# Antibody substitutions against a plant cupin domain

The surface this antibody Fv covers is built mostly from strands, chiefly one stretch near the start of the target sequence and another toward its end. It offers exposed backbone, nonpolar patches and a few charged side chains. The target is an (S)-ureidoglycine aminohydrolase cupin domain-containing protein from flowering plants (Mesangiospermae).

Target sequence: MFVWGCSPGKYQLKFDAQETCYLLRGKVKVYRKNSSEMISEFGAGDLVILPEGLSCTWDVSVAVDKHYKFESSSSS

Starting design: VH: QVQLQESGPGLVKPSQTLSLTCSFSGFSLSTSDMIFGWIRQPSGKGLEWLAHIYSDDDKRYNPSLKSRLTISKDTSKNQVSLKITSVTAADTAVYFCAHLRQLYAEFDYWGQGTLVTVSS VL: DIQMTQSTSSLSASVGDRVTITCRASQSILKFLNWYQQKPGKAVKLLIYYADKLESGVPSRFSGSGSGTDYTLTISSLQQEDFATYFCQQSYQDPYTFGQGTKLEIK

The two are predicted to dock like this:
């Protein structure tokens, strides 16, 4: 289990493996890369699964504090 | 070597528009997100964040000043610019250009600042 | 907006002293706090980010600590070149805000 945090702002993220994360703090809108299409919105207390291969933009409005782990999908 | 340099008018009359330009160099596109912003410091006072602009032209403004601020960039010239409309004596300050680093919104490189005085 | 307060505006110390500069937030900022050094005629320098992470190239005599609303910058053995004004900045919530600064003067 890893810990990660970021300030408000826009972040380009790519998930090379499935990530399961729990937000302790934060407010995040998730957009598909290079798109205005919002695909998710989550905040403090949410358990979020970010699929392998996801390329997205996080628009963070309140600083994020999350715990996360990676899941292998090599057997899929 | 990373460098930022502000250029401004020095003196501006009240009610006019203040225009500032920042020239930057030495940033690697592979090692940094190209996010630039403006911070000001009135004489003997603290620092105030004004605005910043992302590489995709998205912008953020200090809400207390948003109606008077316009940030823009010209990537072909490696420049970021700020305009402040309807200036008053309260806008007299040293204006800094700075690079904004993620993930903790730290301003890791600053210019040396340019003084702008608003006086009739 | 989150107000950042540096209650000490000026601090005098001697070379070799351990110096502590404090910064208080008007609400919890969860270690989203950066420290800067400002000297006349020079570009502002980032020292510490995320409350306690030392910026590359900054001497190890500088350290940061704190949580919640209360944060400190410590210089373990003051050097002549450390004469400057020090600012904290919160990055928990827009707009980013700065403390008023603490000027460190060498006796």
């Amino acid at each position: 289990m890893f810990v990660w945090g970021c300030s408000p702002g826009k972040y380009q993220l790519k998930f090379d493996a499935q990530e399961t994360c729990y937000l302790l703090r934060g407010k995040v809108k998730v957009y598909r890369k290079n798109s205005s299409e919002m695909i998710s919105e989550f905040g403090a207390g949410d358990l979020v699964i970010l699929p392998e291969g996801l390329s997205c933009t996080w628009d963070v409005s309140v600083a994020v504090d999350k715990h996360y782990k990676f899941e292998s999908s090599s057997s899929s | 070597q990373v460098q930022l340099q502000e250029s401004g008018p020095g003196l501006v009359k009240p009610s006019q528009t203040l225009s500032l330009t920042c020239s930057f160099s030495g940033f690697s596109l592979s090692t940094s997100d190209m996010i630039f912003g403006w911070i000001r410091q009135p004489s003997g006072k603290g620092l105030e964040w004004l605005a910043h602009i992302y590489s995709d032209d998205d912008k953020r403004y200090n809400p207390s000043l948003k109606s008077r601020l316009t940030i823009s960039k010209d990537t072909s010239k490696n420049q970021v610019s700020l305009k402040i409309t309807s200036v008053t004596a309260a806008d007299t300050a040293v204006y800094f250009c700075a690079h904004l680093r993620q993930l903790y919104a730290e301003f890791d490189y600053w210019g040396q600042g340019t003084l702008v005085t608003v006086s009739s | 907006d989150i107000q950042m307060t540096q209650s000490t505006s000026s601090l005098s110390a001697s070379v070799g002293d351990r110096v502590t500069i404090t910064c208080r937030a008007s609400q919890s900022i969860l270690k989203f706090l950066n420290w800067y050094q400002q000297k006349p005629g020079k570009a502002v320098k980032l020292l510490i980010y995320y409350a306690d992470k030392l910026e590359s190239g900054v001497p190890s005599r500088f350290s940061g600590s704190g949580s919640g609303t209360d944060y400190t910058l410590t210089i373990s053995s003051l050097q002549q070149e450390d004469f400057a004004t020090y600012f904290c900045q919160q990055s928990y919530q827009d707009p980013y805000t700065f403390g008023q600064g603490t000027k460190l003067e060498i006796k």

All structures and binding effects here are computed, and none comes from an experiment. HC and LC mark the antibody's heavy and light chains, and numbering runs sequentially along each chain. Each design is compared with the working design, the best so far, which at first is the starting antibody.

## Tyrosine in place of HC Gln102

Q: How does tyrosine fare in place of HC Gln102, in CDR-H3?

A: It is computed to be unfavorable. Glutamine hydrogen-bonds to the backbone of target Lys10 and rests against target Tyr11. The variant cannot be placed reliably, so a poor fit for the ring is only an inference.

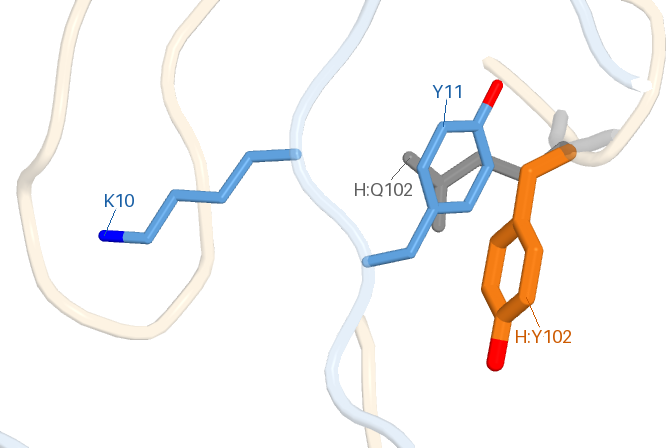
Tyrosine (orange) in place of HC Gln102 (gray), with target Lys10 and Tyr11 (blue). Here and below, any dashes link polar atoms that lie close in one sampled model; the text counts only contacts that most of the models share.

## Threonine in place of HC Tyr104, histidine in place of LC Ser91

Q: What comes of pairing threonine in place of HC Tyr104 (CDR-H3) with histidine in place of LC Ser91 (CDR-L3)?

A: The pair is computed to be strongly unfavorable. Both original residues hydrogen-bond to target Ser7. Their replacements' contacts are uncertain, and neither substitution can be blamed alone.

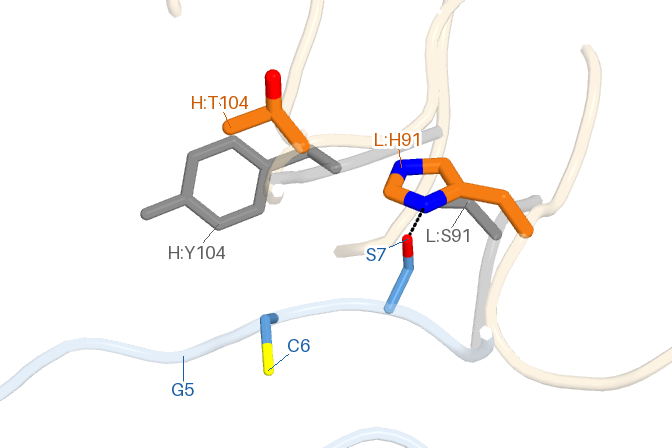
Threonine in place of HC Tyr104 and histidine in place of LC Ser91, with target Gly5, Cys6 and Ser7.

## Arginine in place of LC Tyr92

Q: What about arginine in place of LC Tyr92, in CDR-L3?

A: This is computed to be highly unfavorable. Tyrosine lies against target Val62 and Ala63 and pairs backbones with the latter. No dependable arrangement emerges for arginine, whose charge may suit this nonpolar patch poorly.

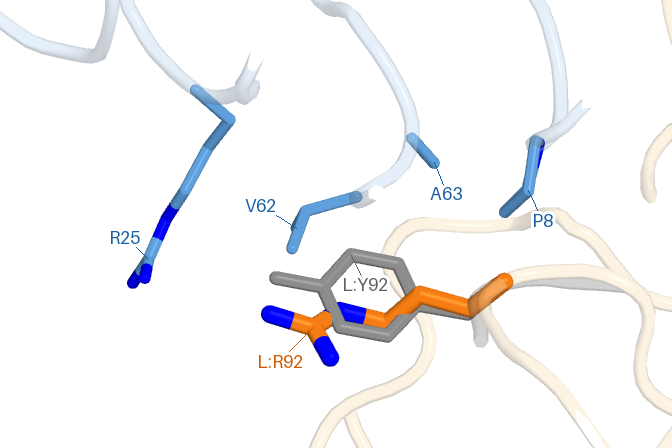
Arginine in place of LC Tyr92, overlaid on the earlier pose, with target Arg25, Val62 and Ala63.

## Valine in place of HC Leu103

Q: What does valine in place of HC Leu103 do in CDR-H3?

A: Valine is computed to be unfavorable. Leucine nestles against target Trp4, Cys6 and Tyr11 while its backbone bonds to target Ser7 and Tyr11. A shorter side chain may not fill that hydrophobic site, though the variant's geometry is unresolved.

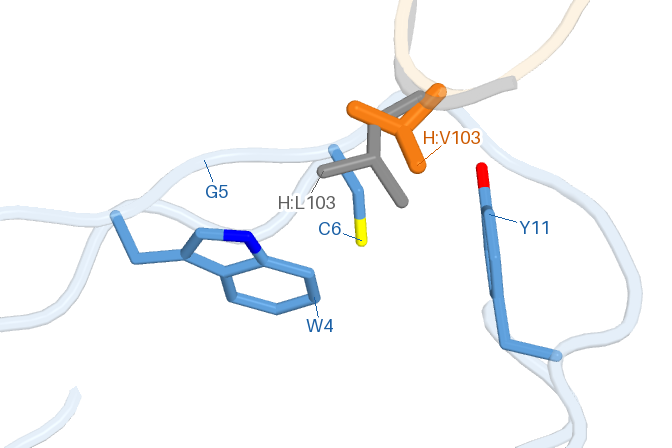
Valine in place of HC Leu103, with target Trp4, Cys6 and Tyr11.

## Isoleucine in place of LC Ser91

Q: What happens with isoleucine in place of LC Ser91?

A: The substitution is computed to be favorable and enters the working design. The backbone hydrogen bond to target Ser7 stays, while packing replaces the side-chain bond, which suggests that filling space matters more here. Elsewhere, LC Asp94 gains packing and a backbone bond with target Ser61, HC Tyr104 loses its bond to target Ser7, and LC Phe32 leaves target Gly5.

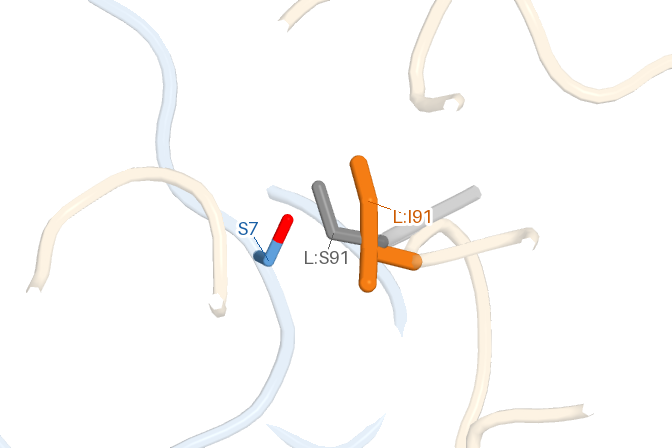
Isoleucine in place of LC Ser91, with target Ser7.

## Tyrosines in place of HC Arg60 and LC Phe32

Q: How do tyrosines fare in place of both HC Arg60 (CDR-H2) and LC Phe32 (CDR-L1)?

A: Together they are computed to be strongly favorable, and both are carried forward. HC Tyr60 gives up arginine's salt bridge to target Asp59, but lies across target Pro8, Gly9 and Lys10 and hydrogen-bonds to the backbone of target Val60. LC Tyr32 keeps target Ala63, trades packing on target Cys6 and Ser7 for Asp65, and hydrogen-bonds to target Asp65 and the Val64 backbone. Combining a ring with a hydroxyl plausibly helps, but each substitution's share is unknown.

Nearby, HC Asp56 exchanges its salt bridge to target Lys10 for a hydrogen bond to target Gln12, and the HC Lys59 backbone engages target Lys10.

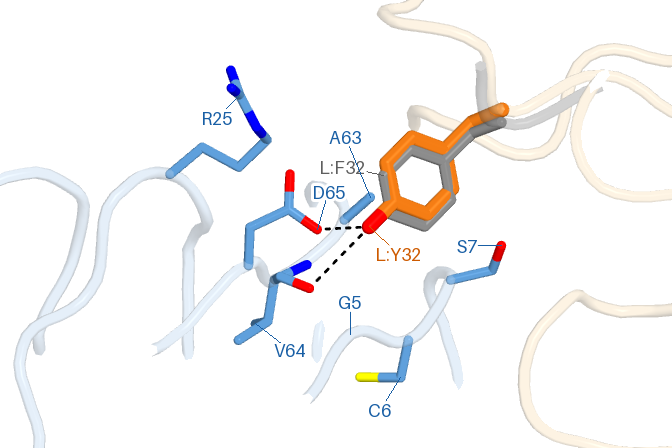
Tyrosine in place of LC Phe32, with target Cys6, Ser7, Ala63, Val64 and Asp65.

## Valine in place of LC Ile91, glycine in place of LC Tyr96

Q: What if CDR-L3 carries valine in place of LC Ile91 and glycine in place of LC Tyr96?

A: That combination is computed to be unfavorable. Valine preserves the contacts with target Ser7, whereas glycine loses tyrosine's packing and hydrogen bond with target Pro8. The missing ring is the likelier cause, although it is not tested alone.

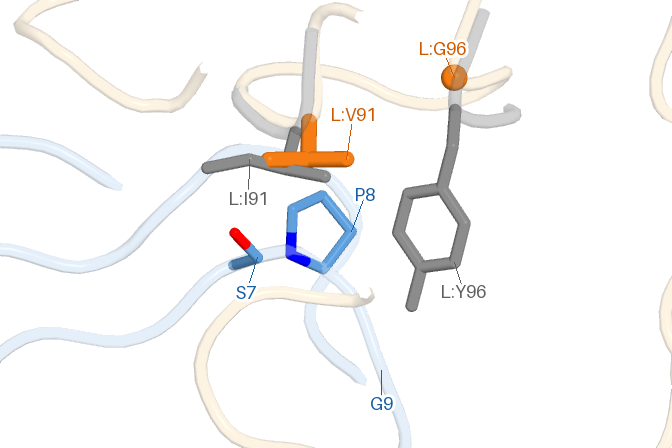
Valine in place of LC Ile91 and glycine in place of LC Tyr96, with target Ser7, Pro8 and Gly9.

## Leucine in place of LC Asp94

Q: How does CDR-L3 respond to leucine in place of LC Asp94?

A: The effect is computed to be markedly unfavorable. Leucine keeps the backbone bond to target Ser61 but packs against target Pro8 instead. HC Asp56, Lys59 and Tyr60 lose hydrogen bonds to target Gln12, Lys10 and Val60, respectively. Other contacts form, so the size of the penalty is not clearly explained.

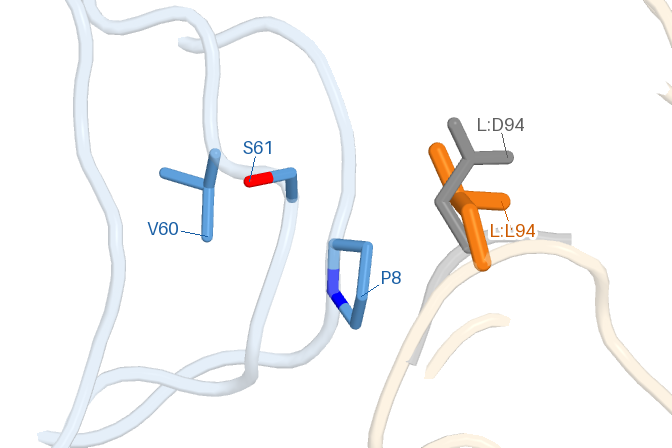
Leucine in place of LC Asp94, with target Pro8, Val60 and Ser61.

## Tryptophan in place of LC Tyr92

Q: And tryptophan in place of LC Tyr92?

A: The larger ring is computed to be unfavorable. It retains tyrosine's contacts with target Arg25, Val62 and Ala63, but LC Ile91 stops packing against target Ser7. The extra bulk may disturb its neighbor.

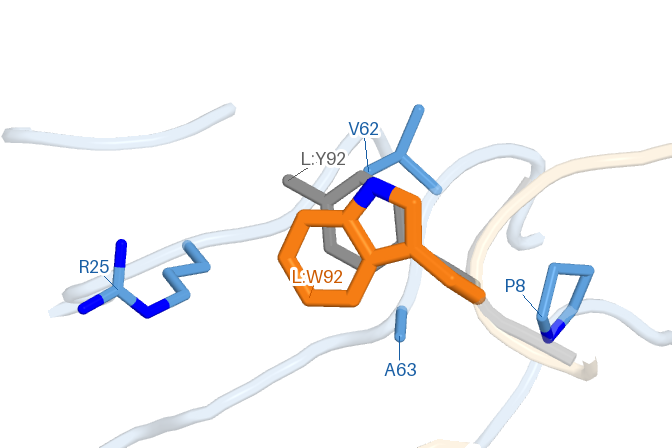
Tryptophan in place of LC Tyr92, with target Arg25, Val62 and Ala63.

## Alanine in place of LC Ile91

Q: What follows from alanine in place of LC Ile91?

A: This design is computed to be unfavorable. Alanine only grazes target Ser7, losing isoleucine's packing and backbone bond, and LC Tyr32 lets go of target Asp65. New hydrogen bonds elsewhere to target Cys6 and Ser7 apparently do not compensate.

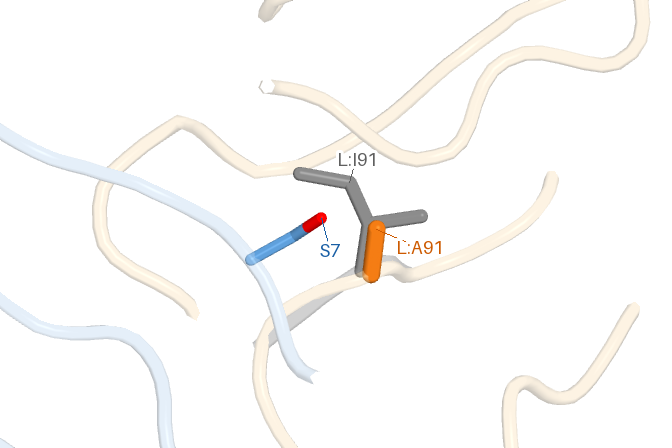
Alanine in place of LC Ile91, with target Ser7.

## Tyrosine in place of LC Leu30

Q: What does tyrosine in place of LC Leu30 do in CDR-L1?

A: It is computed to be favorable and joins the working design. Both residues lean on target Arg25, but an aromatic face may better suit arginine's flat, charged end. LC Tyr32 also picks up packing against target Ser7.

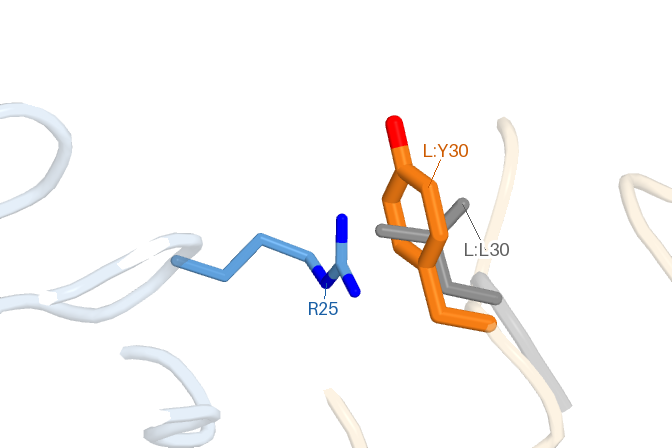
Tyrosine in place of LC Leu30, with target Arg25.

## Tryptophan in place of LC Tyr30

Q: How about tryptophan in place of LC Tyr30?

A: The exchange is computed to be roughly neutral, so tyrosine stays. Either ring meets target Arg25, suggesting that extra size adds little. HC Tyr60 loses its packing against target Lys10 without evident net cost.

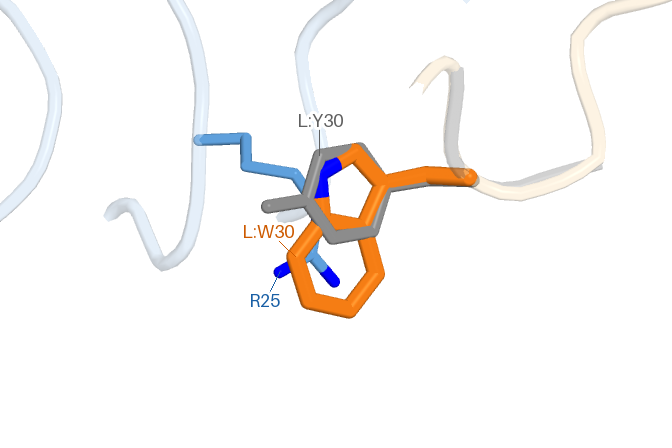
Tryptophan in place of LC Tyr30, with target Arg25.

## Isoleucine in place of HC Lys59

Q: What happens in CDR-H2 with isoleucine in place of HC Lys59?

A: It is computed to make little difference, and lysine is kept. Both residues bond to target Lys10 through their backbone, which probably explains the tolerance.

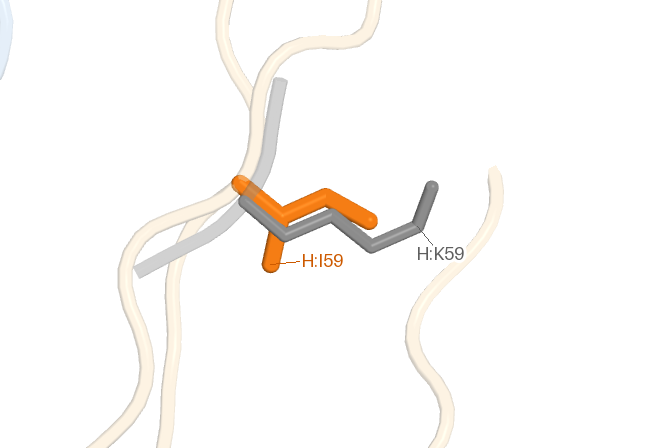
Isoleucine in place of HC Lys59, with no target residue close enough to draw.

## Leucine in place of HC Tyr104

Q: How does leucine fare in place of HC Tyr104?

A: Leucine is computed to be about neutral and is not adopted. By now tyrosine merely brushes target Gly5 and Ser7, and leucine skims the latter, so little seems at stake. LC Tyr32 does lose its packing against target Cys6 and Ser7.

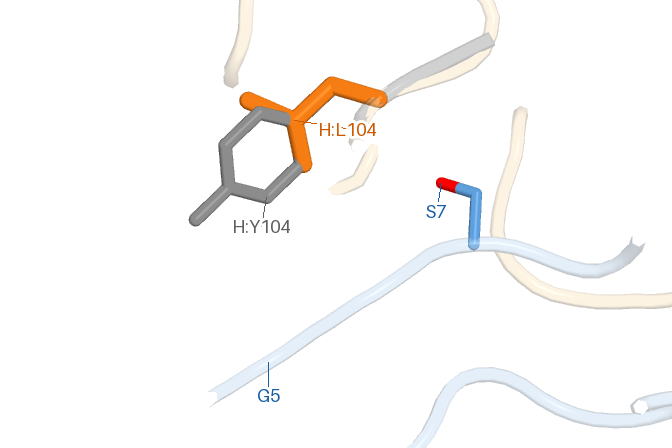
Leucine in place of HC Tyr104, with target Gly5 and Ser7.

## Tryptophan in place of HC Gln102

Q: What comes of tryptophan in place of HC Gln102?

A: The result is computed to be strongly unfavorable. No trustworthy structure shows what replaces glutamine's contacts with target Lys10 and Tyr11. Taken with the tyrosine design, it suggests that bulky rings fit poorly here.

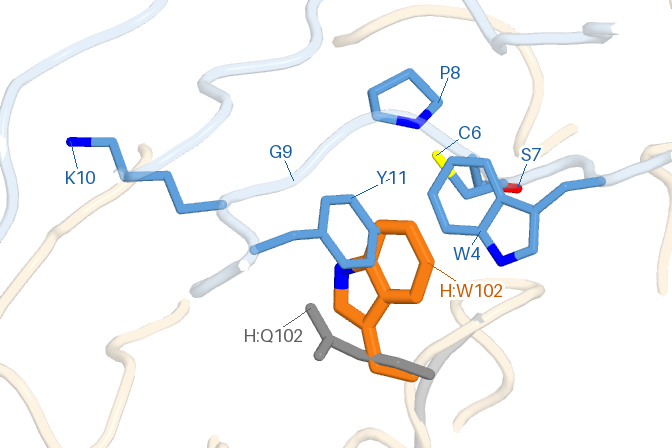
Tryptophan in place of HC Gln102, overlaid on the earlier pose, with target Trp4 and Cys6 through Tyr11.

## Aspartate in place of HC Tyr54

Q: What about aspartate in place of HC Tyr54, in CDR-H2?

A: Aspartate is computed to be unfavorable by a wide margin. Tyrosine lies along target Lys10 and hydrogen-bonds to its backbone. The variant's placement is uncertain, but a short acid probably cannot do both jobs, despite complementing lysine's charge.

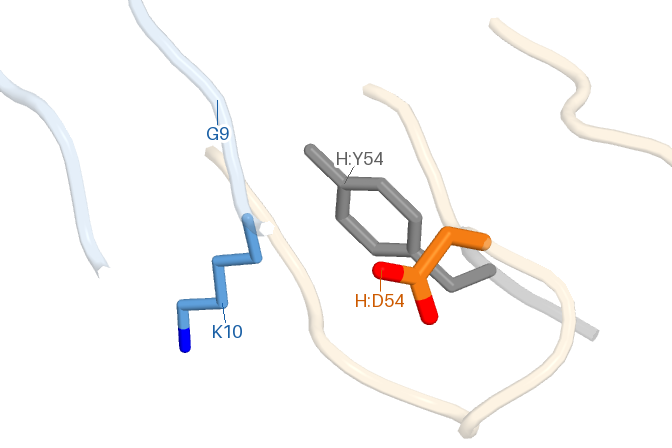
Aspartate in place of HC Tyr54, overlaid on the earlier pose, with target Gly9 and Lys10.

## The design with HC Tyr60 and LC Tyr30, Tyr32 and Ile91

The best design overall carries these four substitutions and is computed to be far more favorable than the start, with a confidently predicted interface.

Final design: VH: QVQLQESGPGLVKPSQTLSLTCSFSGFSLSTSDMIFGWIRQPSGKGLEWLAHIYSDDDKYYNPSLKSRLTISKDTSKNQVSLKITSVTAADTAVYFCAHLRQLYAEFDYWGQGTLVTVSS VL: DIQMTQSTSSLSASVGDRVTITCRASQSIYKYLNWYQQKPGKAVKLLIYYADKLESGVPSRFSGSGSGTDYTLTISSLQQEDFATYFCQQIYQDPYTFGQGTKLEIK

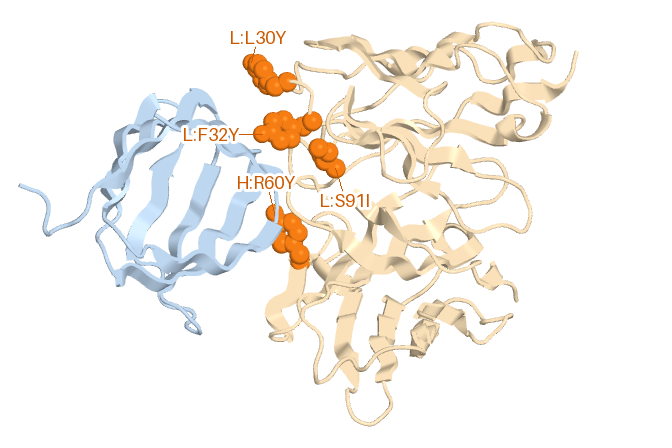
The final complex, with the target pale blue, the antibody pale orange and side chains that differ from the start as orange spheres.

Around target Pro8 to Lys10, the predictions favor side chains that both pack and hydrogen-bond to exposed backbone: tyrosine at HC 54 and, judging from paired substitutions, at HC 60 and LC 96. HC Asp58 adds a salt bridge to target Lys10. Slender, polar HC Gln102 and hydrophobic HC Leu103 cover the area around target Tyr11.

On the light chain, the predictions favor isoleucine at LC 91 against target Ser7, an aromatic ring at LC 30 against target Arg25, tyrosine at LC 92 over target Val62 and Ala63, and aspartate at LC 94 beside target Ser61. LC Tyr32, introduced only alongside HC Tyr60, reaches target Val64 and Asp65.

HC 59 and HC 104 appear more tolerant. The predictions argue against large rings at HC 102, aspartate at HC 54, valine at HC 103, small side chains at LC 91, arginine or tryptophan at LC 92, and leucine at LC 94.